The target is a glutaredoxin-like protein from Streptomyces.

Target sequence: MQGTLTMYSTTWCGYCRRLKSQLDREGISYVEINIEEDPQSAAFVEKANNGNQTVPTVLVVPPNGGENIVMTNPSLAQVKQALAI

Starting antibody Fv, with VH and VL each numbered sequentially: VH: DVQLQESGPSLVKPSQTLSLTCSVTGDSITSVAWSWIRKFPGNRLEYMGYVDIDGSATYNPSLKSRISITRDTSKNQYYLDLNSVTTEDTATYYCANRNLEYWGQGTLVTVSA VL: DIVLTQSPATLSVTPGNSVSLSCRASQSVIHLLHWYQQKSHESPRLLIKYAKRRESGIPSRFRGRGRGTRFRLSINSVETEDFGMYFCQQILESPRTFGGGTKLEIK

The structures and every effect on binding described here are computed predictions, not measurements.

In the first round, the binder with S to F at VH position 31 and A to I at VH position 33 is predicted to fall far short of the running best, the starting design. In CDR-H1, S31 only grazes target N64, while A33 makes a backbone-to-backbone hydrogen bond with N64 and rests against target G65. The variant has no reliable pose. Added bulk may crowd this target loop, but neither substitution can be singled out.

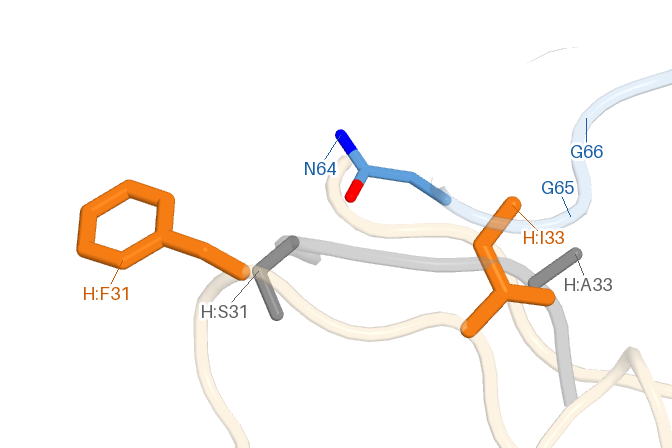
VH S31F and A33I beside target N64, G65 and G66, with old side chains gray, new ones orange and target residues blue. Dashes in these pictures mark polar contacts in a single prediction; the text follows the consensus of the predictions, so the two can differ.

Next comes H to I at VL position 31, and this variant is predicted to bind much worse. The CDR-L1 histidine lies against target T6 and V31. Isoleucine keeps only V31, and a new hydrogen bond from VL R67 to the target E32 backbone does not compensate. A branched aliphatic group probably covers these strands less well than a flat, polar ring.

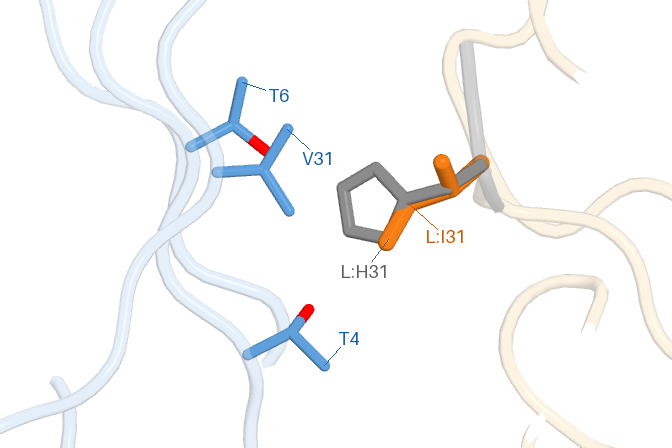
VL H31I with target T4, T6 and V31.

S to T at VL position 28 plus S to Y at VL position 94 vs. the running best (predicted binding): a large advantage to the running best. S28, in CDR-L1, touches target Q40 and hydrogen-bonds to it through its own backbone; S94, in CDR-L3, just brushes target E67. Both side chains grow, but the variant's placement is too uncertain to show which causes trouble.

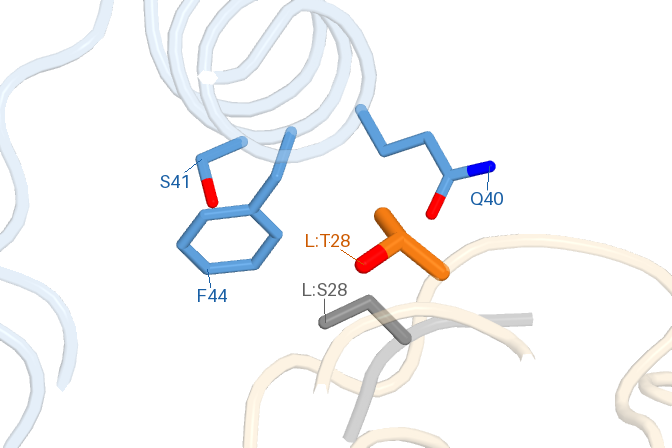
VL S28T with target Q40, S41 and F44.

The binder with Y to R at VL position 50 is expected to underperform the running best by a wide margin. This CDR-L2 tyrosine covers target M1 and T4, whereas arginine retains only T4. VH contacts around M1 rearrange, VH Y50 stops resting on target E67, and VL I30 leaves target T6. A flexible, charged chain seems a poor replacement for the ring.

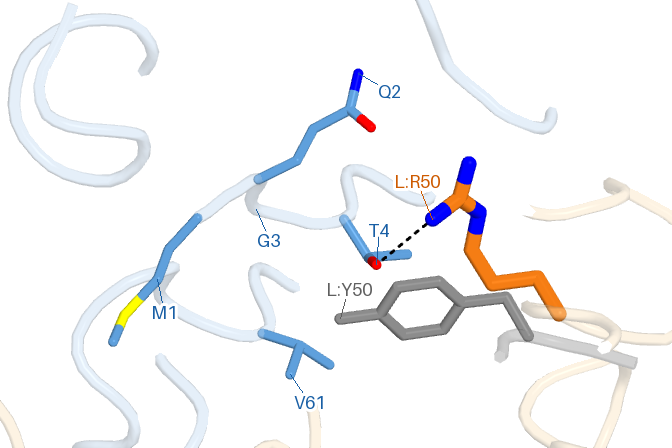
VL Y50R near target M1, T4 and V61.

With H to Y at VL position 31, the variant is predicted to bind the target better. Tyrosine keeps histidine's contacts with target T6 and V31, extends to T4, and hydrogen-bonds to T4 and T6. Its ring offers a broad face to the strands and its hydroxyl suits the threonines, which likely explains the gain. This design becomes the running best.

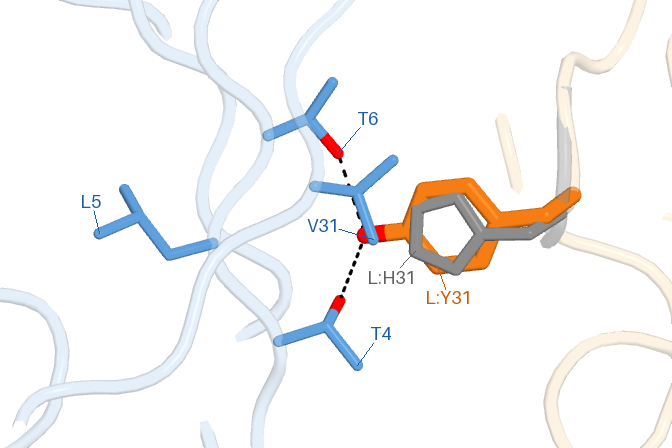
VL H31Y with target T4, T6 and V31.

Y to E at VL position 31 vs. the running best (computed binding): the running best leads by far. Glutamate loses the hold on target T4 and T6 and scarcely reaches V31. The ability to accept hydrogen bonds appears insufficient without the ring's reach and surface, so tyrosine stays.

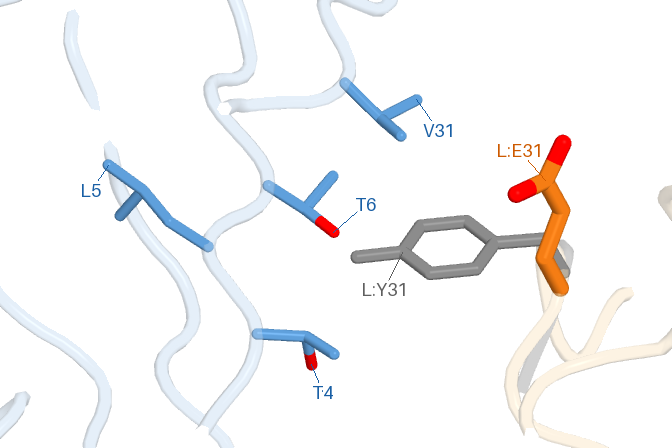
VL Y31E with target T4, T6 and V31.

The binder with Y to M at VL position 50 and R to K at VL position 96 is predicted to trail the running best badly. Y50 lies on target T4, and R96, in CDR-L3, hydrogen-bonds to target N68. No dependable pose emerges for the variant. Losing the ring fits the earlier result at VL position 50, though lysine may also contribute.

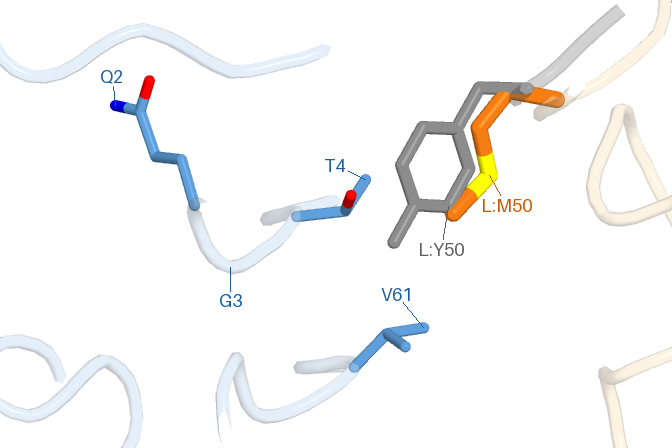
VL Y50M near target Q2, T4 and V61.

For N to T at VH position 99, the prediction is about the same binding. Threonine preserves this CDR-H3 residue's contact with target M1 but drops its hydrogen bond to the target P63 backbone. The bond from VL S94 to target E67 also goes. These bonds seem dispensable here, but without a gain, asparagine stays.

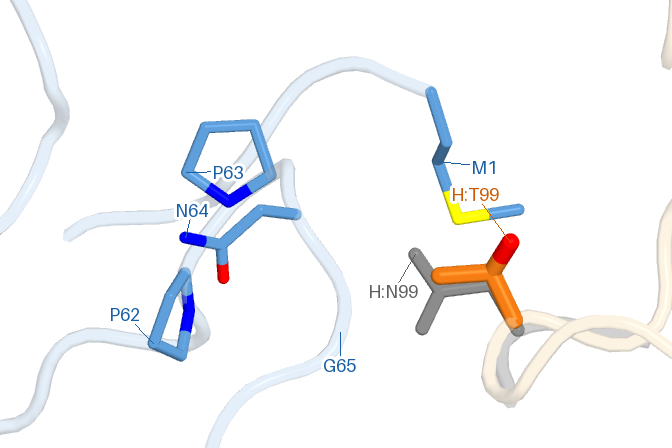
VH N99T near target M1, P62 and P63.

L to Q at VL position 32 vs. the running best (predicted binding): strongly in favor of the running best. The CDR-L1 leucine sits against target V61, and with glutamine the complex cannot be placed with confidence. Covering a valine with a polar amide plausibly costs water contacts that the site cannot repay.

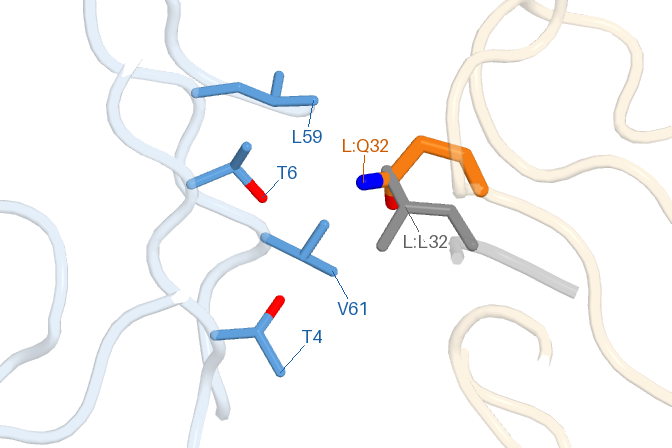
VL L32Q near target L59 and V61.

The binder with I to N at VL position 30 is modelled as much weaker than the running best. Isoleucine, in CDR-L1, contacts target T6 and I33. Asparagine keeps I33, loses T6 and hydrogen-bonds to target Y8 and S41, while VL R67 gains a salt bridge with target D38. The nonpolar fit apparently matters more than these polar additions, which must compete with water.

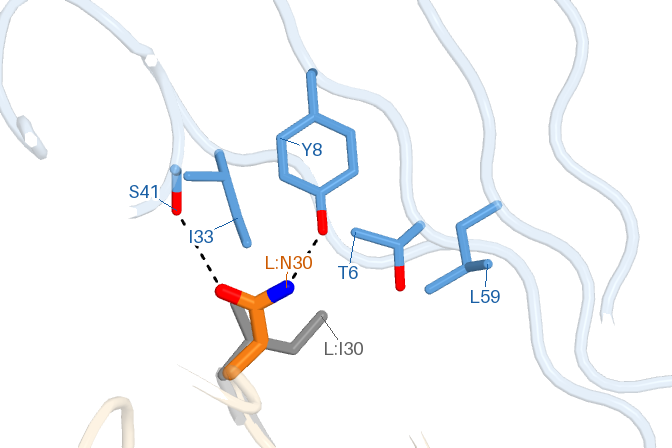
VL I30N with target T6, Y8, I33 and S41.

Combining R to M at VH position 98 with Y to Q at VL position 31 gives a variant predicted to bind far worse. R98, in CDR-H3, lies on target G65, hydrogen-bonds to its backbone and forms a salt bridge with target E67. Methionine simply rests on G65 and G66, and VH I53 loses target N64. Glutamine keeps V31 but gives up target T4 and T6. That resembles the other ringless residues at VL position 31, although the round cannot divide the blame.

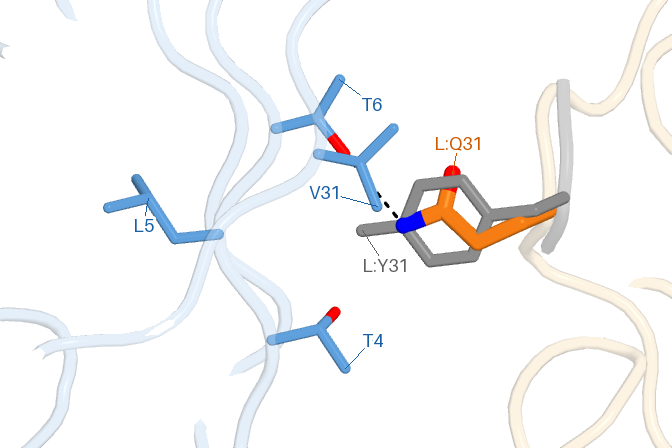
VL Y31Q with target T4, T6 and V31.

D to N at VH position 52 plus R to H at VH position 98 vs. the running best (predicted binding): advantage to the variant. Position 52, in CDR-H2, only skims the target loop in either form. Histidine gives up the salt bridge with target E67, but lies against G65 and G66 and hydrogen-bonds to the G66 backbone. VH Y50 also gains G66 and VH N99 bonds to the target P62 backbone, while VH I53 loosens from target N64 and VL I30 from T6. A compact polar ring may suit the exposed backbone of glycines, though the credit belongs to the pair. Both substitutions carry forward.

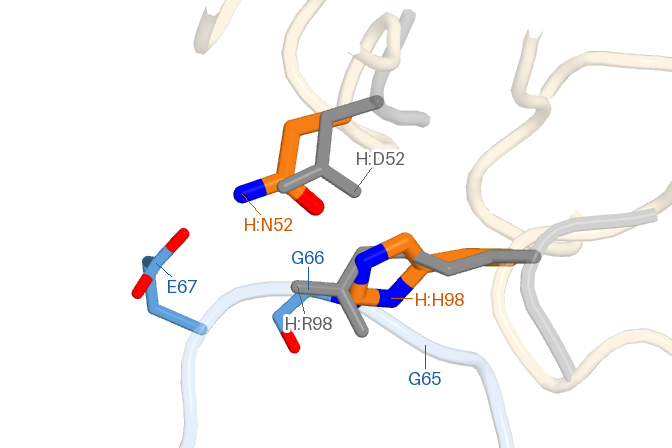
VH D52N and R98H with target G65, G66 and E67.

The binder with I to V at VH position 53 and Y to F at VL position 50 is expected to roughly match the running best. I53, in CDR-H2, hardly meets target N64, and valine makes no lasting contact. Phenylalanine loses tyrosine's hydrogen bond to the target Q2 backbone, keeps T4 and adds V61. Alongside the arginine and methionine results, this suggests the ring matters more than its hydroxyl. Neither substitution is kept.

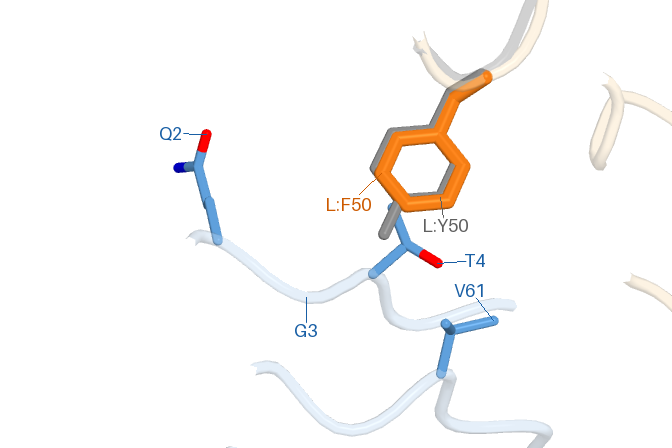
VL Y50F near target Q2, T4 and V61.

With V to I at VH position 32 and L to Y at VL position 92, predicted binding improves. The CDR-H1 isoleucine touches target N64 just as valine does. In CDR-L3, tyrosine preserves the hydrogen bond from its own backbone to target N68 and newly reaches target F44 and L59. Covering that hydrophobic patch is the likelier source of the gain, although it is not tested alone. Both substitutions join the running best.

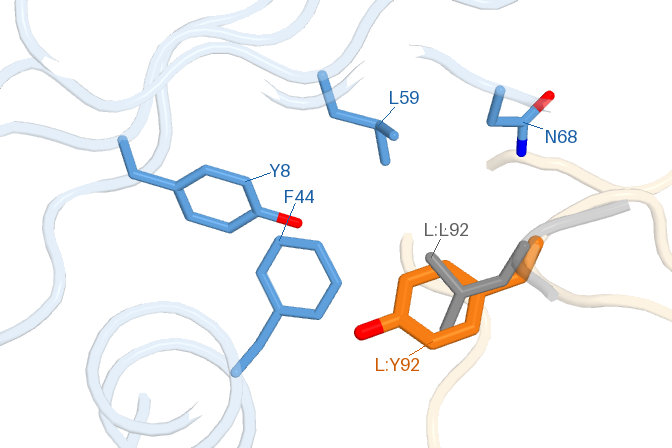
VL L92Y with target F44, L59 and N68.

Y to R at VH position 50 vs. the running best (computed binding): a large advantage to the running best. This CDR-H2 tyrosine lies along target G66 and E67, hydrogen-bonding to both the backbone and side chain of E67. Arginine instead forms a salt bridge with E67 and bonds to the target G65 backbone. VH H98 shifts from G66 toward target P63 and N64, and VH N99 loses its bond to P62. Charge pairing seems unable to replace the ring's support of this loop.

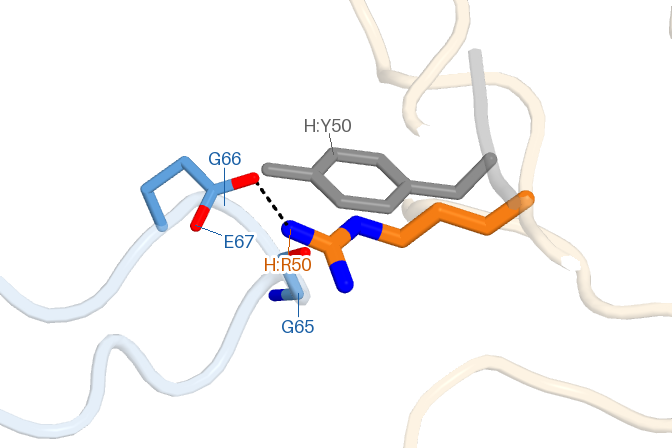
VH Y50R with target G65, G66 and E67.

The binder with I to S at VL position 30 and Y to R at VL position 31 is predicted to lag far behind the running best. The original residues together cover target T4, T6, V31 and I33, and the variant has no trustworthy pose. Removing both the nonpolar side chain and the ring echoes earlier losses at each position.

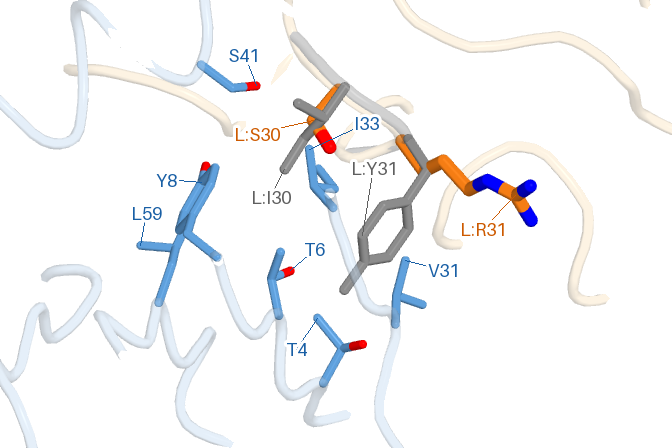
VL I30S and Y31R laid onto the earlier design's pose, near target T4, T6, V31 and I33.

For I to F at VL position 30 with L to I at VL position 32, the prediction is much poorer binding. I30 meets target T6 and I33, and L32 meets target V61; the variant's position is unresolved. Both replacements are hydrophobic, so shape probably matters at one or both sites.

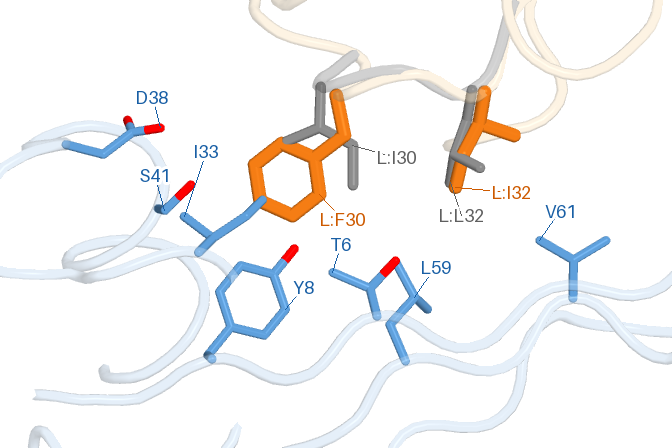
VL I30F and L32I laid onto the earlier design's pose, near target T6, I33 and V61.

A to F at VH position 33 plus R to K at VL position 96 vs. the running best (predicted binding): advantage to the running best. Phenylalanine keeps the backbone bond to target N64 and spreads from G65 onto N64 and G66. However, VH H98 again moves off G66 toward P63 and N64, and VH N99 loses its bond to target P62. VL position 96 is marginal to the interface with either residue. The larger ring may displace useful contacts, but lysine cannot be cleared.

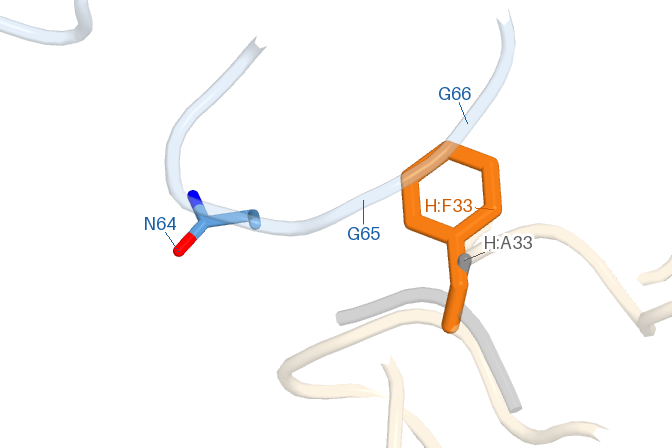
VH A33F with target N64, G65 and G66.

The overall best carries V32I, D52N and R98H in VH, and H31Y and L92Y in VL. It has a confidently modelled interface and is predicted to bind far better than the starting design.

Final sequence: VH: DVQLQESGPSLVKPSQTLSLTCSVTGDSITSIAWSWIRKFPGNRLEYMGYVNIDGSATYNPSLKSRISITRDTSKNQYYLDLNSVTTEDTATYYCANHNLEYWGQGTLVTVSA VL: DIVLTQSPATLSVTPGNSVSLSCRASQSVIYLLHWYQQKSHESPRLLIKYAKRRESGIPSRFRGRGRGTRFRLSINSVETEDFGMYFCQQIYESPRTFGGGTKLEIK

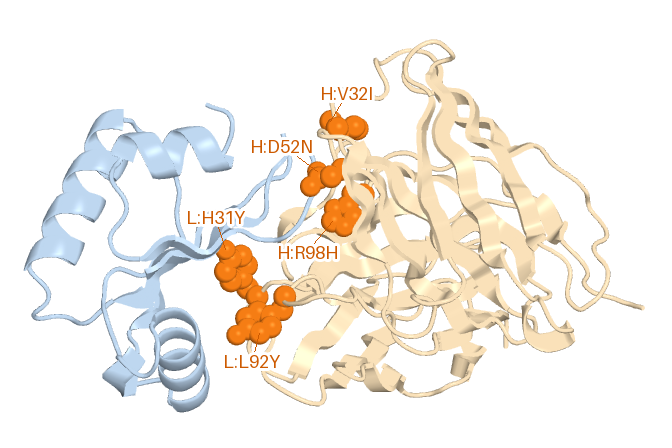
The final complex, with the target pale blue, the binder pale orange and side chains that differ from the start as orange spheres.

On the target's strands, the predictions favor rings and well-fitted nonpolar side chains. Tyrosine at VL position 31 has the clearest support, covering target T4, T6 and V31 while bonding to the threonines. It works alongside VL I30 on target T6 and I33, VL L32 on target V61, and an aromatic residue at VL position 50 on target T4. Tyrosine at VL position 92 extends the coverage to target F44 and L59, though its evidence comes from a paired substitution.

Along the target loop from P62 to N68, the predictions favor close contact and backbone hydrogen bonds. That means tyrosine at VH position 50 and, on paired evidence, a small residue at VH position 33 and histidine at VH position 98 together with VH N52. VH positions 53 and 99 appear to tolerate modest changes. The predictions disfavor trading interface rings for charged or aliphatic chains, making VL position 30 or 32 polar, and pursuing a salt bridge with target E67 at the expense of fit.